Q: A glutamate sits amid a helical patch on this target, a Streptomyces DUF6082 family protein. How does the starting nanobody engage it?

Target: MKLSTLAAFSGMALGAAHLLVTSKRHLEAVRTRSEYAALTTGLMHQRWLAQGIERPELTALWSGFPELSESERALHLHINGVVSLWWLQYFTGVINSDQVAHLARTLMESEDGRRYWERAGAYRTEEDGGRVQAHTFNELISFEYAKAKRTPQKAAAEAS

Nanobody: DVQLQASGGGSVQAGGSLRLSCVASQNIFSDNLVGWYRQVPGSQRERVALIVDNKPRYAGSVEGRFTISRDNAKNSIYLQMNNLKPEDSAVYYCRAFFKKYYWGQGTQVTVSS

Predicted complex (target, then binder):
């Protein structure tokens, strides 16, 4: 057997073992990526909240709505960050569509949540990158918004 | 290139029933966001019913009266409308997402008192 033939057999055996190990590591990486995305998103969310509380001037970076006061812009940005967190959780499978609908329903019980979606909803719905999951997520929130706008009885109860 | 054909509209008395159908030119309903909208002249289209993750969701004004369903073998979705009211009179559109949004041409529903 020539040295070149022996080297070829050794290369094929190493290649097969490498493929098995990389396949196992890929499956573990997919799971770990989802868990890591949830953890890093949670940490990013905490930093977002802390920045807005400590440095209200950061809300001046929101140039799209000049009619809003500084506090209104800060609240809009905060709610947008929370909704973006829910999107990432939904996209990565941390929450399902029923949980999205529940979160959206709770948000729409507040006037600030309804005002947020009035400003941002059409933009988010139209700018979803052609993905079914993004369309589904935004439609779930839009359905809860529409229900809240059609339920004067709930608004009256909140006022009393 | 996807085409949606909505049908089954018509005139009925209040309290009556109708069943709308929407047939797609290819299999786009099984894994996609699908549903029914309606529009009264001079108003924007409003959401009536969606199927999301194989679960139906309804506008509050039609819940308990309308039922959305899907038949993937026939590339079709349906809207069963019971206990119809004059305020349900509208043009009904089916909608599906497949790489982009597609709308059916609409079918008129007229409910007389």
């Amino acid at each position: 057997m020539k040295l070149s033939t022996l080297a070829a057999f050794s290369g094929m055996a190493l290649g097969a073992a490498h493929l098995l190990v990389t396949s196992k590591r890929h499956l573990e990486a997919v799971r770990t990526r989802s868990e890591y995305a949830a953890l890093t998103t949670g940490l990013m969310h905490q930093r977002w909240l802390a920045q807005g509380i400590e440095r209200p001037e950061l809300t001046a970076l929101w140039s799209g709505f000049p009619e809003l006061s500084e506090s209104e812009r800060a609240l809009h940005l905060h709610i947008n960050g929370v909704v973006s967190l829910w999107w990432l959780q939904y996209f990565t499978g941390v929450i399902n569509s029923d949980q999205v609908a529940h979160l959206a329903r709770t948000l729409m019980e507040s006037e600030d949540g309804r005002r947020y979606w009035e400003r941002a909803g059409a933009y988010r719905t139209e700018e979803d990158g052609g993905r079914v999951q993004a369309h589904t997520f935004n439609e779930l929130i839009s359905f809860e918004y529409a229900k809240a706008k059609r339920t004067p009885q709930k608004a009256a109860a909140e006022a009393s | 290139d996807v085409q949606l054909q909505a049908s089954g509209g018509g005139s009925v008395q209040a309290g009556g029933s109708l069943r709308l159908s929407c047939v797609a030119s290819q299999n786009i309903f099984s894994d996609n966001l699908v549903g029914w909208y309606r529009q009264v002249p001079g108003s924007q289209r409003e959401r009536v019913a969606l199927i999301v993750d194989n679960k139906p969701r309804y506008a509050g004004s039609v819940e308990g009266r309308f039922t959305i369903s899907r038949d993937n073998a026939k590339n079709s979705i349906y809207l069963q409308m019971n206990n119809l009211k004059p305020e349900d009179s509208a043009v009904y559109y089916c909608r599906a997402f497949f790489k982009k949004y597609y709308w059916g041409q609409g079918t008129q529903v007229t409910v007389s008192s």

A: That is Glu139, numbering each chain sequentially. It forms salt bridges with binder Arg47 and Arg95 and a hydrogen bond with binder Tyr37. All structures and changes in binding here are computed, not measured.

Q: What does the first trial, F98Y/K99D/Y101F in CDR3, do?

A: It ranks lower than the start. Binder Tyr101 originally hydrogen-bonds to target His135, which phenylalanine cannot do, but the variant has no reliable pose, so the cause is uncertain.

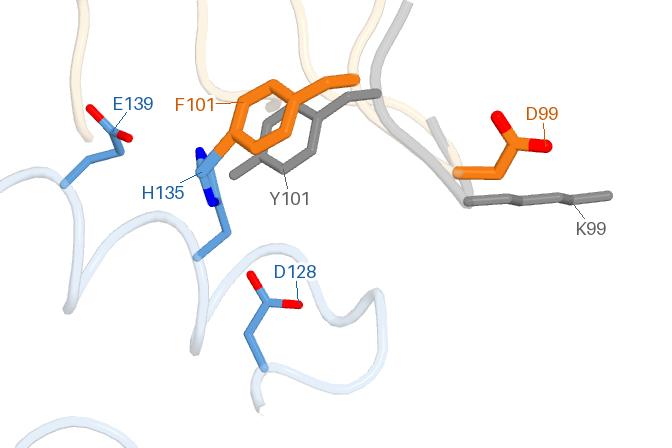
Y101F and K99D near target Asp128, His135 and Glu139, with old side chains gray, new ones orange and target residues blue. Only one of the repeated predictions is pictured each time, with dashes for its possible hydrogen bonds; some don't hold up in repeat predictions, and the text doesn't count them.

Q: And R57D/F97I/Y101F?

A: It is predicted to bind worse. In CDR2, Arg57 pairs with target Asp98, so an aspartate there may be repelled, though the new placement is uncertain.

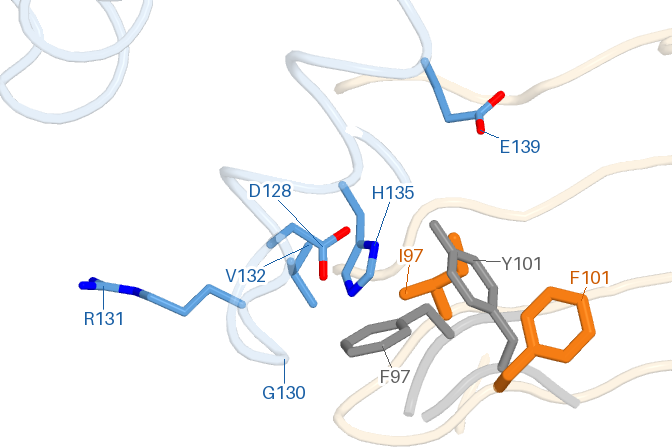
Y101F and F97I, overlaid on the earlier pose, near target Val132 and His135.

Q: What about D53Y/R57W/Y58W in CDR2?

A: The calculation disfavors it. Bulky rings replace Asp53, which hydrogen-bonds to target Ser97, and the salt-bridging Arg57. They may suit this polar edge poorly, but no dependable pose confirms that.

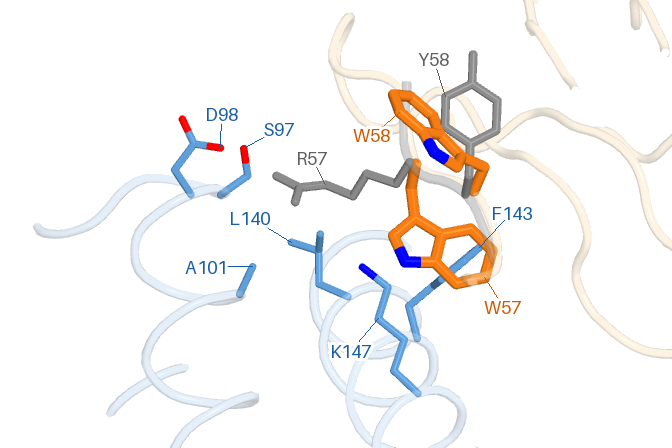
R57W and Y58W, overlaid on the earlier pose, near target Asp98 and Phe143.

Q: How does V34M/F97L/Y101F fare?

A: The modelled interaction gets far stronger, making this the best design so far and the base for further mutations. In CDR3, Leu97 keeps the packing against target Val132 and His135 but leaves Gly130, while Phe101 rests on His135 without the hydrogen bond. Met34 in CDR1 makes no lasting contact, though neighboring Leu33 shifts from target His135 to Thr136. The nonpolar fit may be better, but no single mutation can be credited.

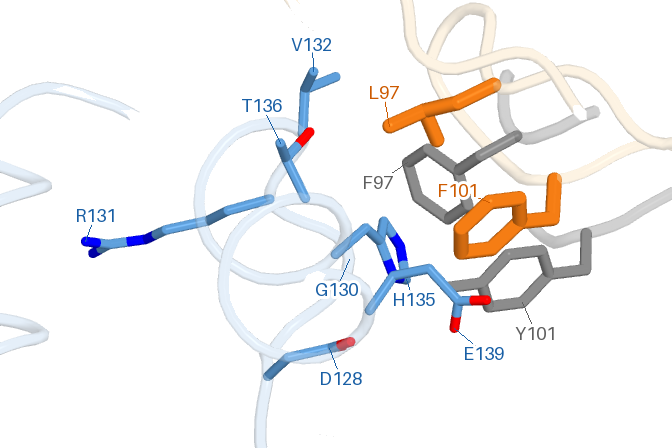
F97L and Y101F beside target Val132, His135 and Thr136.

Q: What follows from L50V/D53L/F101G?

A: It is a poorer predicted binder than the best design so far. Val50 still reaches target Phe143 but not Glu139, Leu53 loses the hydrogen bond to target Ser97, and Gly101 has no ring to lay against target His135.

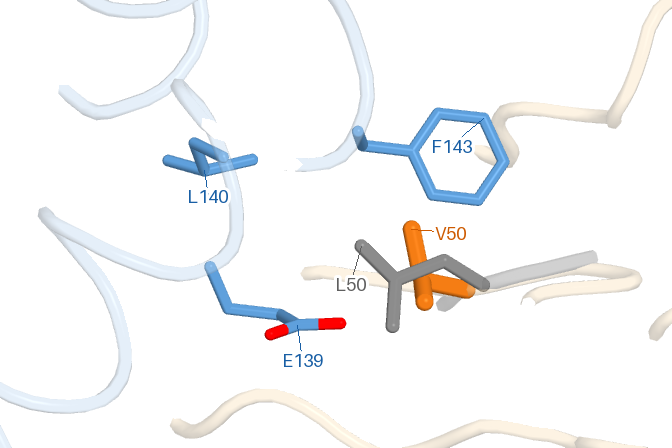
L50V beside target Glu139, Leu140 and Phe143.

Q: And L33M/V52I/K99N?

A: It ranks far lower. Binder Leu33 lies against target Thr136 and Glu139, and binder Val52 against Thr136 and Leu140. Longer side chains might fit badly there, but the variant cannot be placed reliably.

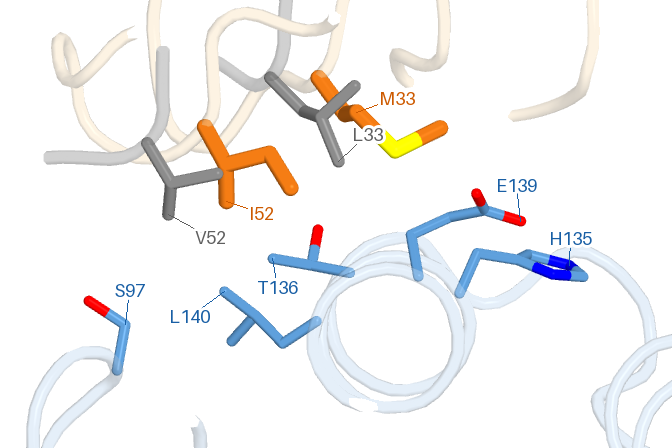
V52I and L33M near target Thr136, Glu139 and Leu140.

Q: What does V52Y/R95K/L97H do?

A: The modelled interaction gets weaker. Lys95 hydrogen-bonds to target His135 instead of pairing with Glu139, and Tyr52 leaves target Thr136 and Leu140 for Ser97. His97 gains a hydrogen bond to target Thr136, apparently too little compensation.

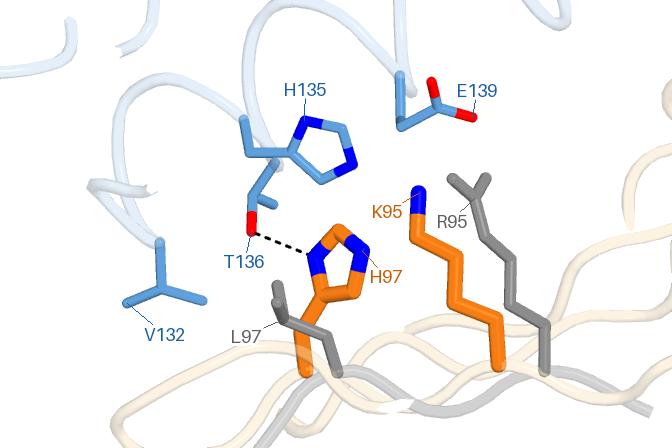
L97H and R95K near target His135, Thr136 and Glu139.

Q: What about D31F/F98Y/K99D?

A: It is predicted to bind better and becomes the best design so far. Phe31 in CDR1 has no stable target contact, and Tyr98 and Asp99 only graze target Val132, so their contacts explain little. Elsewhere, binder Asn32 now meets Val132, and binder Ser61 hydrogen-bonds to target Arg150. All the first trial's mutations are now present, suggesting that their effect depends on the surrounding sequence.

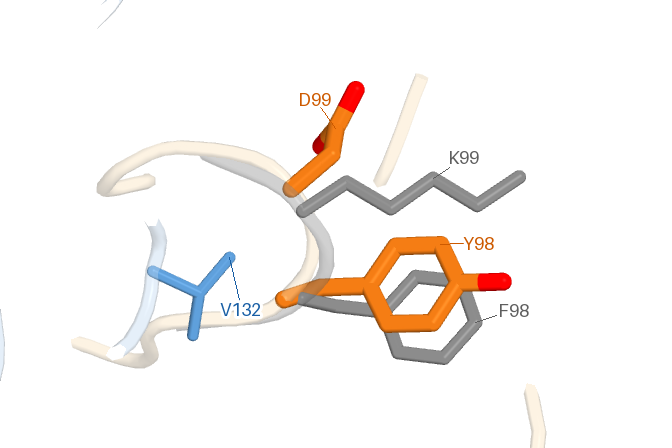
K99D and F98Y near target Val132.

Q: On that background, how does N32Y/D53S/R57K fare?

A: The calculation strongly disfavors it, although each position keeps its partners. Lys57 comes near the like-charged target Arg105, and binder Ser61 loses its hydrogen bond; either may contribute.

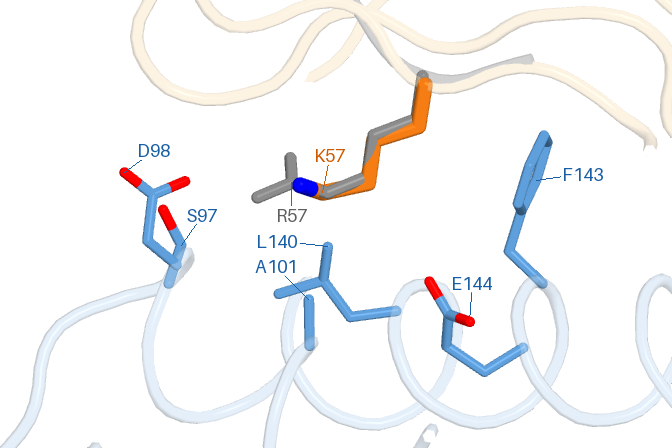
R57K near target Asp98, Ala101, Leu140 and Phe143.

Q: And R95G/Y98H/D99G?

A: It is a much poorer predicted binder. Gly95 cannot form the salt bridge to target Glu139, the likeliest cause, since the other two positions hardly reach the target. Two glycines may also loosen CDR3.

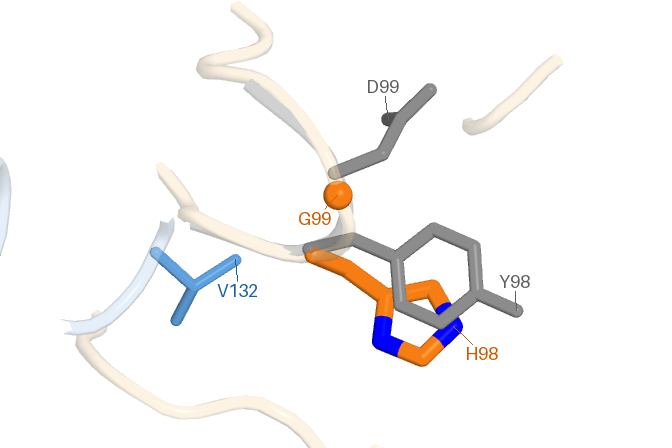
D99G and Y98H near target Val132.

Q: What happens with N32S/L50Y/L97F?

A: It ranks far lower, with no trustworthy pose. Both leucines sit against the target, Leu50 on Glu139 and Phe143, and Leu97 on Val132, His135 and Thr136. Aromatic rings may crowd those spots.

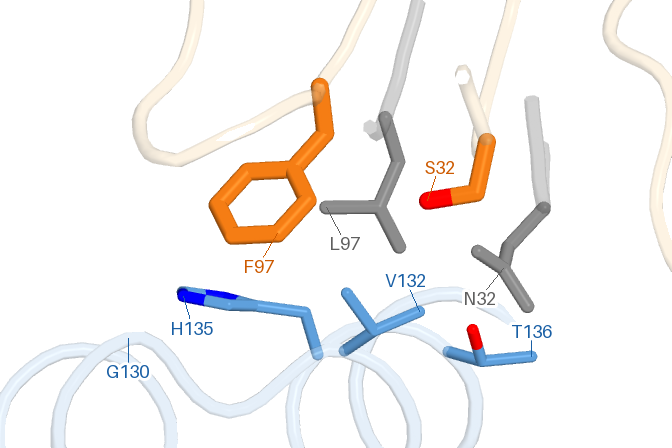
L97F and N32S near target Val132, His135 and Thr136.

Q: How about K55R/A59L/L97T?

A: The modelled interaction gets much weaker. Arg55 preserves the salt bridge to target Asp98, and Leu59 reaches target Arg150. The smaller, polar Thr97 loses target His135 and Thr136, which plausibly outweighs the added contacts.

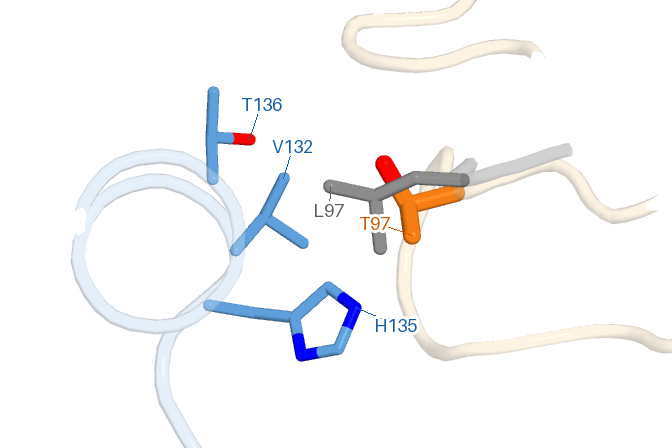
L97T beside target Val132, His135 and Thr136.

Q: And N32S/D53I/L97H?

A: It is predicted to bind far worse. Isoleucine cannot reproduce Asp53's hydrogen bond to target Ser97, and histidine brings polarity where Leu97 packs. With the pose unresolved, these are only possible reasons.

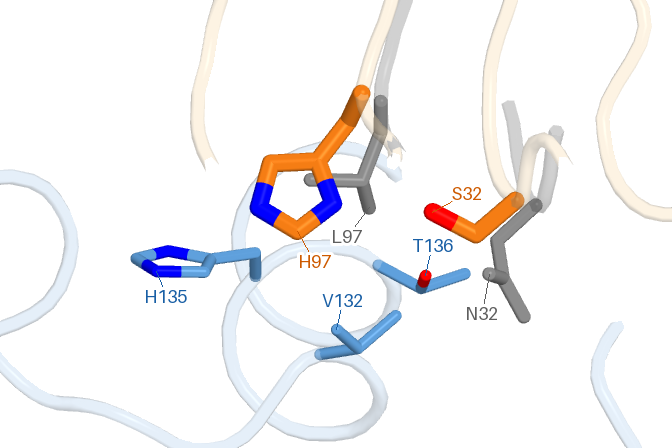
L97H and N32S, overlaid on the earlier pose, near target Val132, His135 and Thr136.

Q: What does N32V/Y58W/Y98I do?

A: It ranks lower. Val32 adds packing on target Thr136, but Trp58 gives up a faint touch on target Phe143 and Lys147, and binder Arg57 slips off Phe143. Less cover on that ring may be the cost.

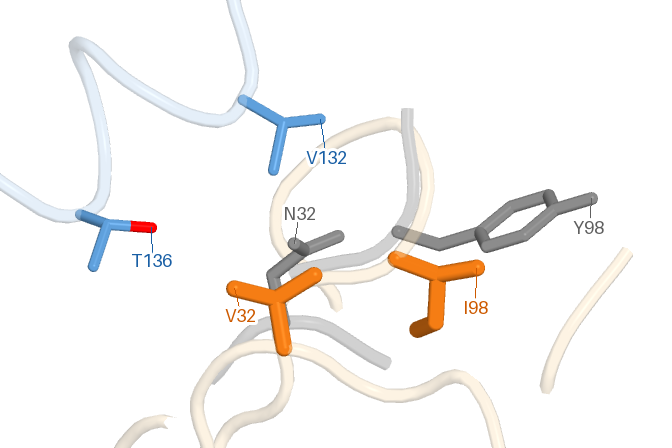
N32V and Y98I near target Val132 and Thr136.

Q: And K55Y/R57K/R95Y?

A: The calculation heavily disfavors it. Tyr55 touches target Asp98 without a salt bridge, although Lys57 keeps one. Tyr95 offers target Glu139 only a hydrogen bond, and binder Tyr37 loses its own. Both acids are probably less well compensated.

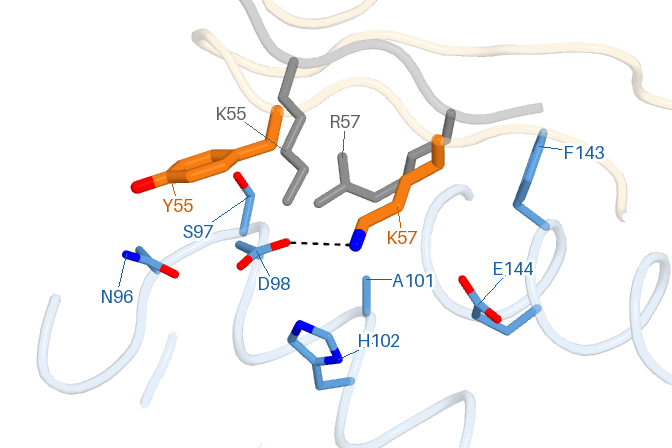
R57K and K55Y near target Asn96, Asp98, Ala101 and Phe143.

Q: Which design comes out best overall?

A: The one combining V34M/F97L/Y101F with D31F/F98Y/K99D. It ranks far above the start, with moderate confidence in its predicted interface.

Its sequence: DVQLQASGGGSVQAGGSLRLSCVASQNIFSFNLMGWYRQVPGSQRERVALIVDNKPRYAGSVEGRFTISRDNAKNSIYLQMNNLKPEDSAVYYCRALYDKFYWGQGTQVTVSS

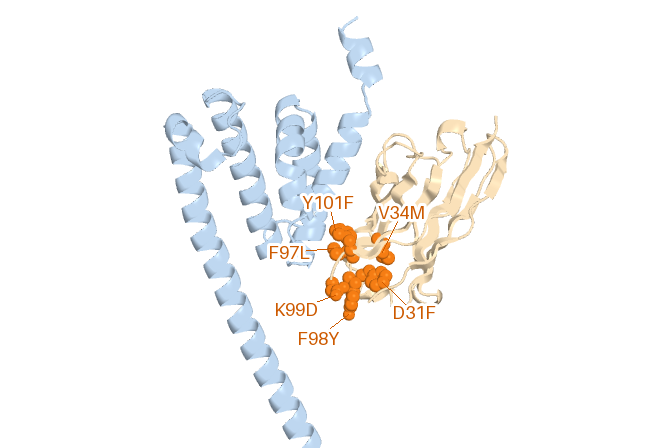
The final complex, with the target pale blue, the binder pale orange and side chains that differ from the start as orange spheres.

Q: What does this target want from a binder?

A: The predictions favor positive side chains facing its acids: binder Arg47 and Arg95 at Glu139, supported by Tyr37, and binder Lys55 and Arg57 at Asp98. Binder Asp53 supplies a hydrogen bond to target Ser97, while binder Glu46 and Ser61 engage target Arg150.

They also favor medium-sized aliphatic side chains at binder positions 33, 50, 52 and 97, along the target helix from Val132 to Phe143, with binder Phe101 on target His135. Variants that remove salt bridges, swap the interface arginines for lysine, or make position 97 polar or aromatic rank lower. Because the mutations come in groups, each single-position preference remains an inference.